Mutations in a minibinder against a macro domain-containing protein

The target is a macro domain-containing protein.

Target sequence: MNAFHQDGSRPAADQIFVFGSNLSGIHGGGAARAAYDYYGAEWGVRGSVGMTGHCYAIPTKAEGITHTLDLDDIRVFIDAFVAYTKAHPNLKFFVTRVGCGLAGLKDEDIAPMFKGAVNCDFAEEWKPYLE

Starting binder sequence: QSRDERIKDVQLRVNEEMKNEIEDKLKNKGGELSDKEKARYRHQIKLIEETMEKIEGSDDVEEQKEFIFDLYDELNRQ

This is the structural model for those sequences.
Amino acid sequence: MNAFHQDGSRPAADQIFVFGSNLSGIHGGGAARAAYDYYGAEWGVRGSVGMTGHCYAIPTKAEGITHTLDLDDIRVFIDAFVAYTKAHPNLKFFVTRVGCGLAGLKDEDIAPMFKGAVNCDFAEEWKPYLE
Amino acid sequence: QSRDERIKDVQLRVNEEMKNEIEDKLKNKGGELSDKEKARYRHQIKLIEETMEKIEGSDDVEEQKEFIFDLYDELNRQ
Repeated sequence: MNAFHQDGSRPAADQIFVFGSNLSGIHGGGAARAAYDYYGAEWGVRGSVGMTGHCYAIPTKAEGITHTLDLDDIRVFIDAFVAYTKAHPNLKFFVTRVGCGLAGLKDEDIAPMFKGAVNCDFAEEWKPYLE
Repeated sequence: QSRDERIKDVQLRVNEEMKNEIEDKLKNKGGELSDKEKARYRHQIKLIEETMEKIEGSDDVEEQKEFIFDLYDELNRQ
């Protein structure tokens, strides 16, 4: 059973910070800047996809950061995250509203893709889509 | 090419692509934009160009990141 956090909450020390990235790993703003500033996300391509520092990066923007990826491409990265949570049942995840900030995606399009993820603490706004 | 040179090249490419997208909006949608919207886009292009010049003139990756942070802060004020 997954949990839900209030807007403005911070991850607990044992929670991996899950954020939306661009494929270049230029963490200039939004949740990506927080991941870089506070949770050890690497700058550049090494921090653009998957585990980086105490974070998990899910690309939602292309290398140029102004182009949001197609939902089909984002789904591939989210499916990889969901599989990762199942493969590592000892890990806990604090999941932001991935793609719904600077990338401009809608909660209704993104949140359902996270169905099946385990040990996740999702944004409260995603509750209607995941319950 | 060293890791620092690759990072610099990536940062410059990212900024160039952002500039190109804004230029495309001016070119392809200019008839639909107000004078105020056009001025805002031109200002954003200028900020990006200035940031690219600063990055290009820097050999310090940490300094380059600060230029990028400054740019994003300015764009968010627009």

Every complex described here is a computed model, and every binding outcome is a prediction drawn from those models, not a measurement.

1. Q: What does V14L, in the binder's first helix, do to the starting design? A: It is predicted to weaken binding. Leucine keeps the position hydrophobic but adds a carbon and branches farther from the backbone. Neither design can be placed reliably on the target, so contacts cannot explain the difference. The starting design remains the running best.

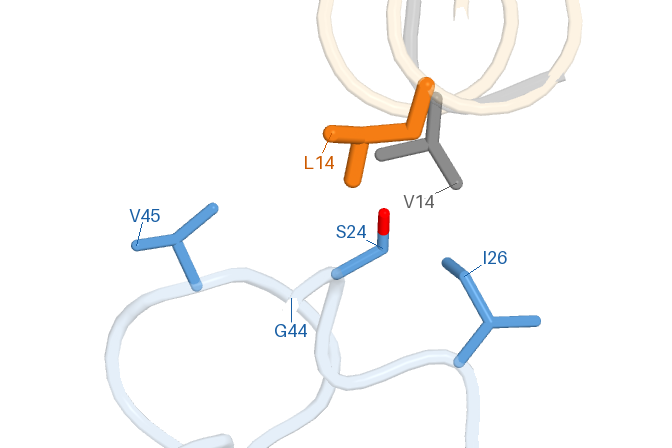
V14L near target S24, I26, G44 and V45, with the old binder laid onto the new pose, the old side chain gray, the new one orange and target residues blue. Dashes in these pictures mark polar contacts in a single prediction; a bond that most other predictions lack is treated as absent in the text.

2. Q: How does the starting design fare with E17F, also in the first helix? A: The predicted effect is strongly positive. With glutamate here the binder has no well-defined position on the target, whereas with phenylalanine it settles into place, the ring resting against target loop residues A62 and E63. The ring probably supplies a useful packing surface, and removing a negative charge near target E63 may also help. This design becomes the running best.

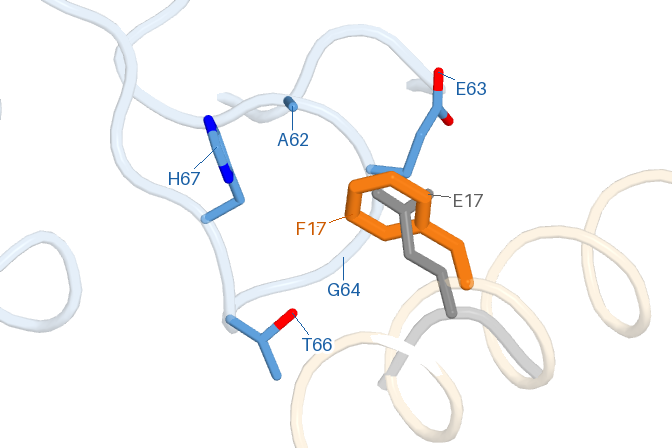
E17F beside target A62, E63, G64, T66 and H67.

3. Q: With F17 in place, what follows from F69G in the binder's third helix? A: This design is expected to be a much weaker binder. In the running best, binder F69 lies against target G28, R33, Y36 and W43, bridging loops and a helix. With glycine, the model no longer finds a dependable binding arrangement. Loss of the ring's packing is the likely cause, though glycine's flexibility may also loosen the helix. F69 stays.

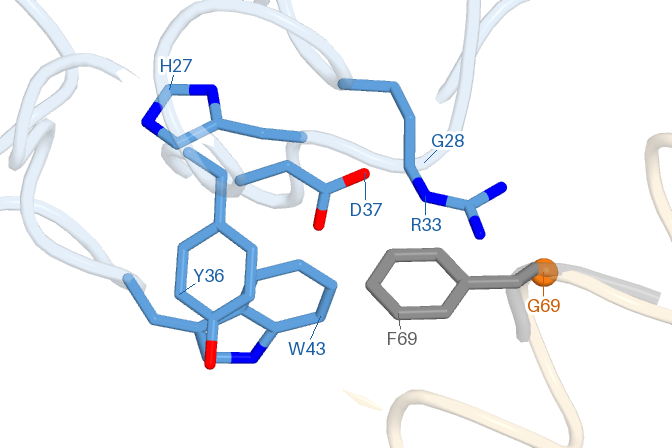
F69G laid onto the earlier design's pose, near target G28, R33, Y36 and W43.

4. Q: What is the effect of K65L, one turn away on the same binder helix? A: It is predicted to be very harmful. Binder K65 forms a hydrogen bond with target Y36 and rests against both Y36 and W43. Leucine offers a hydrocarbon surface but has no group to make that bond, and the binder's placement becomes uncertain. Hydrophobicity alone seems insufficient beside these aromatic residues, and the lysine is kept.

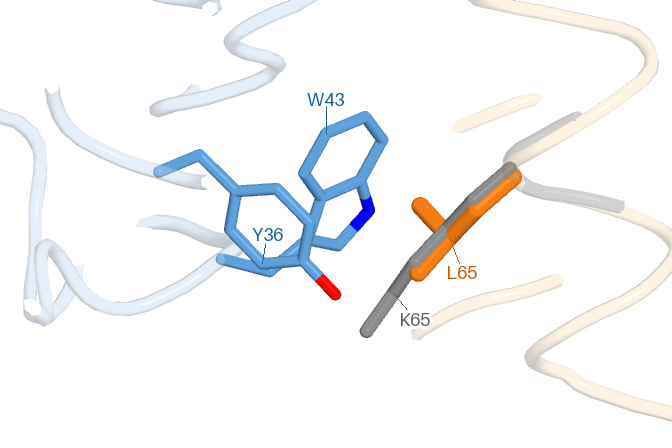
K65L laid onto the earlier design's pose, beside target Y36 and W43.

5. Q: Does E21D, in the binder's first helix, make a difference? A: Yes, it is predicted to strengthen binding greatly. Binder E21 touches and hydrogen-bonds to target H67, while D21 does both with T66 as well as H67. Binder K25 also gains a hydrogen bond to the backbone of target T66. Since the charge is unchanged, the benefit plausibly comes from length: an acid shorter by one methylene may fit more snugly against this loop. E21D joins E17F in the running best.

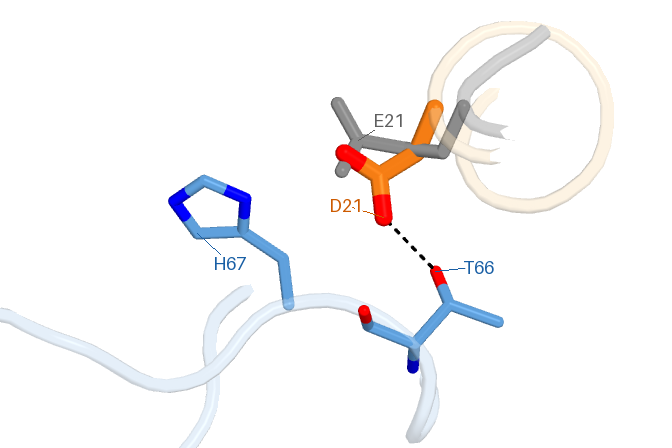
E21D beside target T66 and H67.

6. Q: What happens with L75R, near the end of the binder's third helix? A: The predicted effect is strongly negative. Binder L75 makes a hydrophobic contact with target I65, and the arginine design yields no trustworthy complex. An isoleucine side chain offers a charged group nothing in return for lost water, which may be why arginine suits this spot so poorly. L75 is retained.

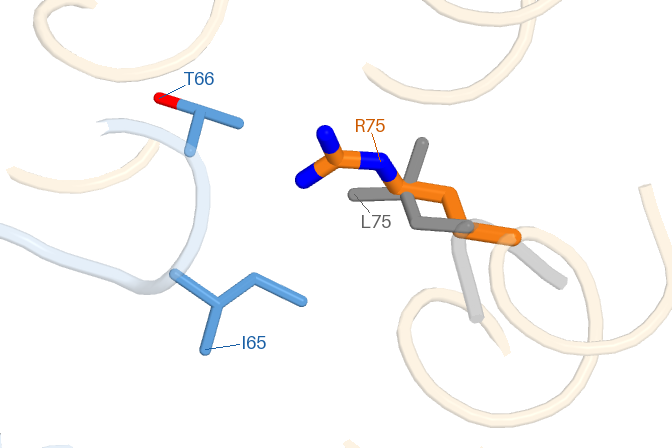
L75R laid onto the earlier design's pose, near target I65 and T66.

7. Q: How does N76Y, at the next binder position, compare with the running best? A: It is expected to give a weaker binder. Binder N76 touches target L102. Tyrosine keeps that contact and also reaches target I65, but elsewhere binder D21 stops packing against target H67. The bulky ring may shift the binder enough to disturb the fit of the first helix, so an added contact need not be a net gain. The mutation is dropped.

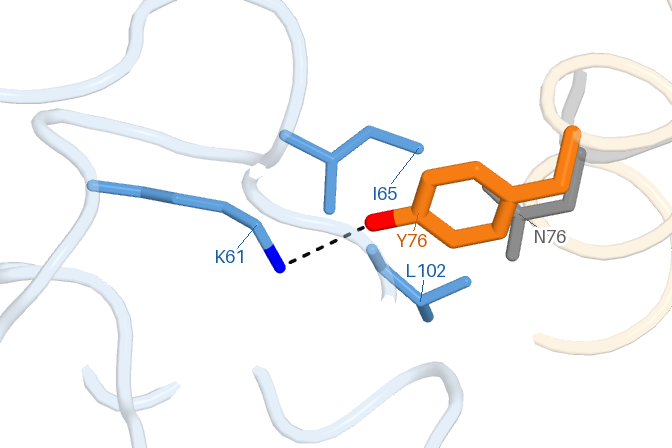
N76Y with target K61, I65 and L102.

8. Q: What does F69R do in the binder's third helix? A: It is predicted to weaken binding sharply. Phenylalanine's fit against target G28, R33, Y36 and W43 gives way to a complex that cannot be modelled with confidence. Arginine can stack on aromatic rings, but here it would bring a positive charge near target R33. Together with F69G, this suggests that the site needs a large nonpolar surface such as a ring. The running best keeps F69.

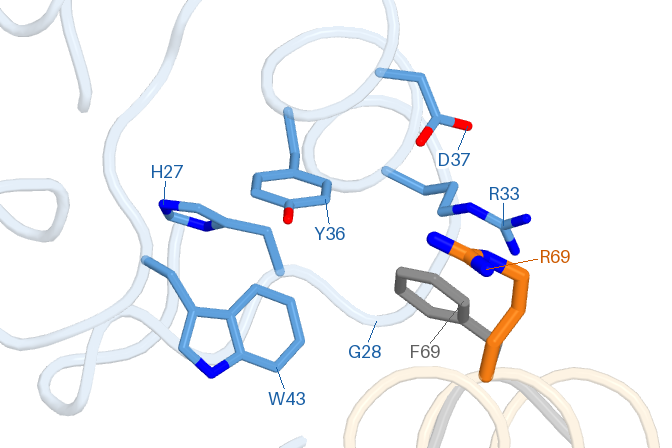
F69R laid onto the earlier design's pose, near target G28, R33, Y36 and W43.

9. Q: What comes of Q11M in the binder's first helix? A: The mutation is predicted to be harmful. Binder Q11 hydrogen-bonds to target W43, whereas methionine only leans against it, and binder I68 loses its contact with target I26. Tryptophan is largely hydrophobic, but its ring NH can donate a hydrogen bond, and a directional polar contact may hold the binder in register better than packing does. Q11 stays.

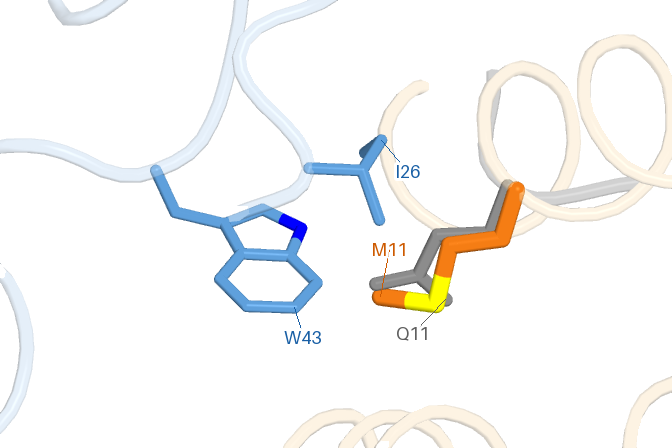
Q11M near target I26 and W43.

10. Q: How does the binder respond to N76E in its third helix? A: The predicted effect is negative. Glutamate touches target L102 just as asparagine does, so the contacts do not account for the result. One possibility is that a charge beside leucine is less welcome than a neutral amide. Both replacements tried here are also larger than asparagine, which is kept.

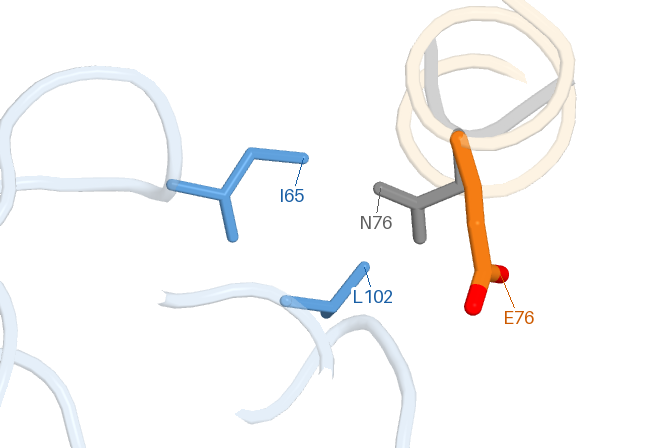
N76E near target I65 and L102.

11. Q: What if F17Y adds a hydroxyl to the ring in the binder's first helix? A: It is predicted to be harmless, with no clear benefit. Tyrosine covers target A62 and E63 as phenylalanine does. Binder D21 loses its hydrogen bond and packing with target H67, apparently at little overall cost. The shared aromatic ring seems to be what matters, and the running best continues with F17.

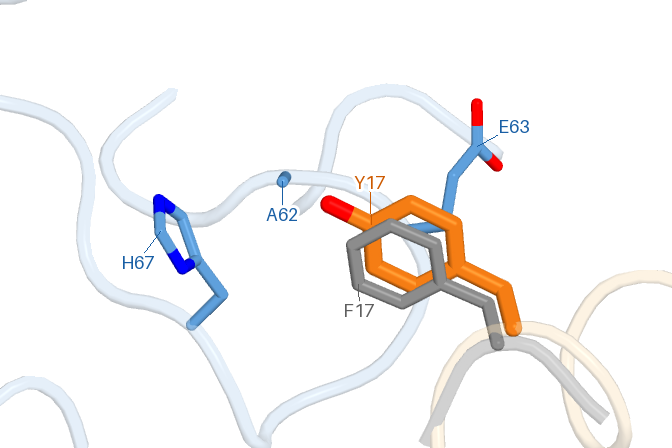
F17Y with target A62, E63 and H67.

12. Q: What is the result of D21Y, one turn along that binder helix? A: A far weaker binder is expected. Binder D21 nestles against target T66 and H67 and hydrogen-bonds to both, while the tyrosine design has no settled binding position. With aspartate also ahead of glutamate, the pattern suggests a tight space that suits a short acid and has little room for a ring. D21 remains.

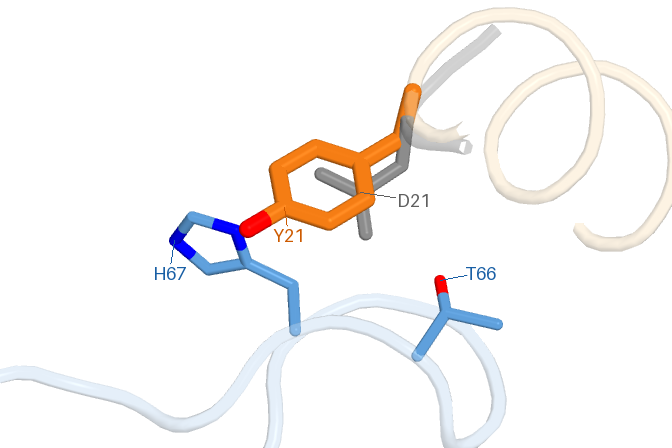
D21Y laid onto the earlier design's pose, beside target T66 and H67.

13. Q: How does K65R, which keeps the positive charge, affect the binder's third-helix contacts? A: It is predicted to weaken binding greatly. Lysine hydrogen-bonds to target Y36 and lies along Y36 and W43, but with arginine no reliable arrangement emerges. Its broad, flat end group may not fit where lysine's compact amine does. Given the K65L result too, the site appears to want both a slender chain and a small polar tip. Binder K65 is kept.

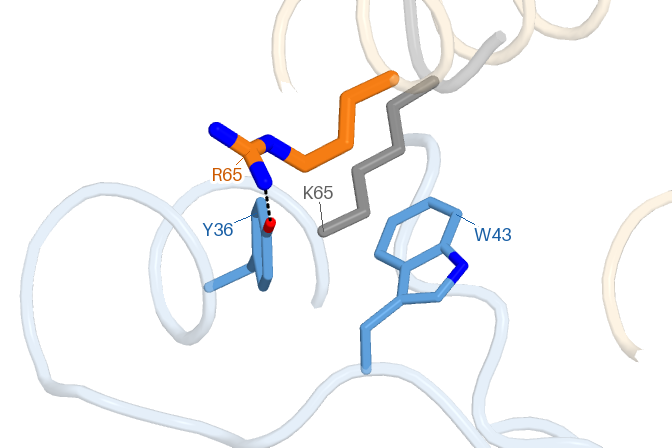
K65R beside target Y36 and W43.

14. Q: Where does F17N, in the first helix, leave the binder? A: The predicted effect is strongly negative. Asparagine makes a hydrogen bond to target E63 in place of the ring's packing against A62 and E63. Binder D21 also loses its hydrogen bond to target H67, but F17Y loses that bond without evident harm. The missing ring is therefore the more likely explanation, and F17 stays.

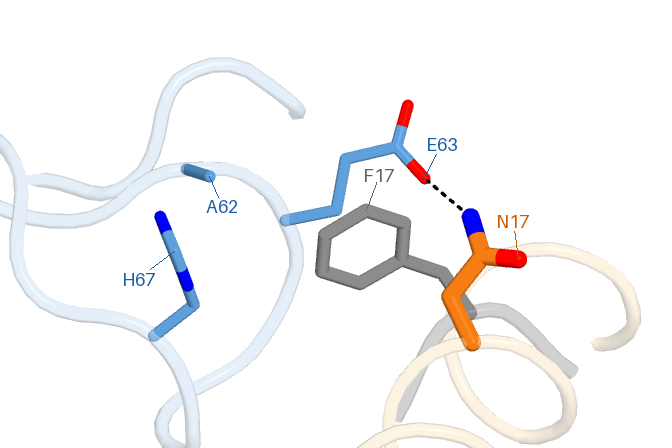
F17N with target A62, E63 and H67.

15. Q: What does V14S, in the binder's first helix, do to the running best? A: It is predicted to be helpful. Binder V14 sits against target I26 and E63, whereas serine hydrogen-bonds to the backbone of target G64. On either side, binder V10 now meets target I26 and binder M18 meets target I65. A small polar residue may let the helix settle closer to the target, which also fits the negative prediction for the larger leucine in the starting design. V14S is carried forward.

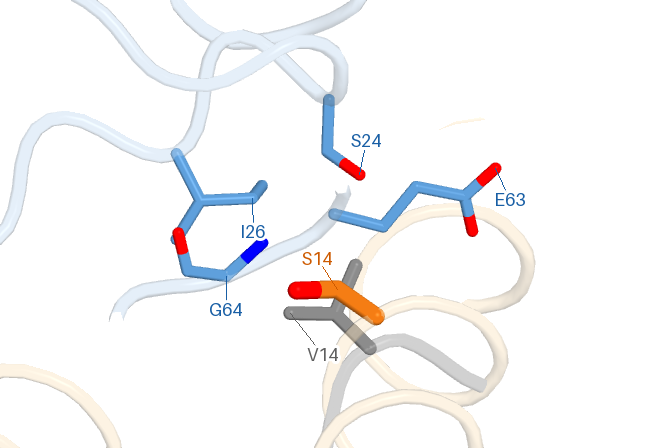
V14S among target S24, I26, E63 and G64.

16. Q: What is the effect of R13M at the neighbouring binder position? A: Predicted binding is essentially unchanged. Binder R13 forms a salt bridge with target E63, while methionine makes no lasting contact with the target. The bridge seems to contribute little, as is common when water competes for both charges. The running best retains R13.

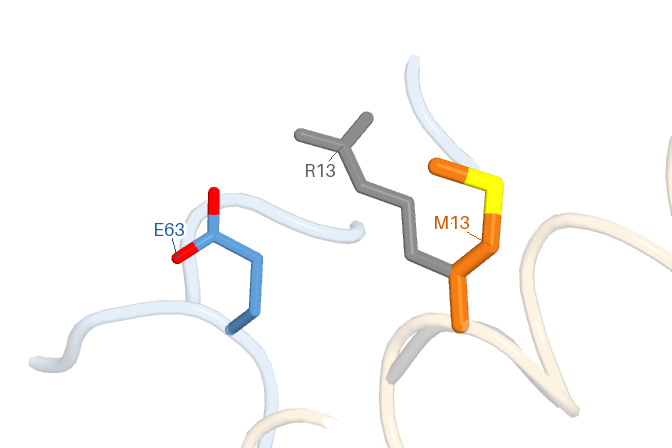
R13M near target E63.

The best design overall combines V14S, E17F and E21D. It has a confidently modelled interface and is expected to be a much stronger binder than the starting design.

Final binder sequence: QSRDERIKDVQLRSNEFMKNDIEDKLKNKGGELSDKEKARYRHQIKLIEETMEKIEGSDDVEEQKEFIFDLYDELNRQ

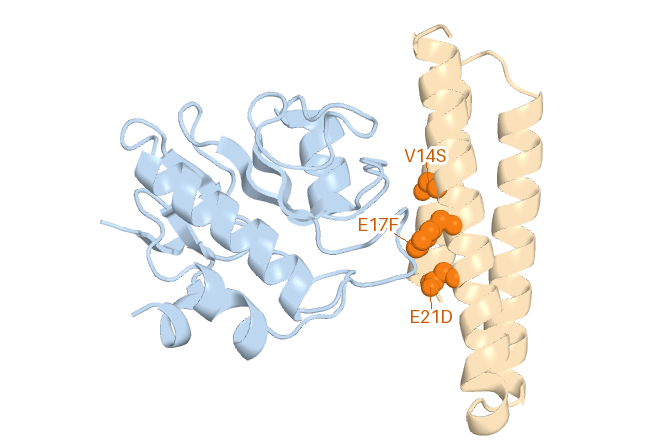
The whole final complex, with the target pale blue, the binder pale orange and the side chains that differ from the start as orange spheres.

The predictions favor a binder whose first helix fits closely along the target loop from A62 to H67. That calls for an aromatic ring, phenylalanine or tyrosine, at binder position 17, a short acid at 21 facing target T66 and H67, and a small hydrogen-bonding serine at 14 facing the backbone of target G64. Glutamine is preferred to methionine at binder position 11, opposite target W43, while the salt bridge from position 13 appears dispensable.

On the binder's third helix, the predictions favor phenylalanine at 69 and lysine at 65 against target Y36 and W43, leucine at 75 against target I65, and a modest, neutral asparagine at 76 beside target L102. They argue against extra bulk at binder positions 14, 21 and 76, against removing the rings at 17 and 69, and against arginine at 65, 69 or 75. At binder positions 21 and 65, matching the charge is not enough, because side-chain length and shape appear to have a large effect on predicted binding.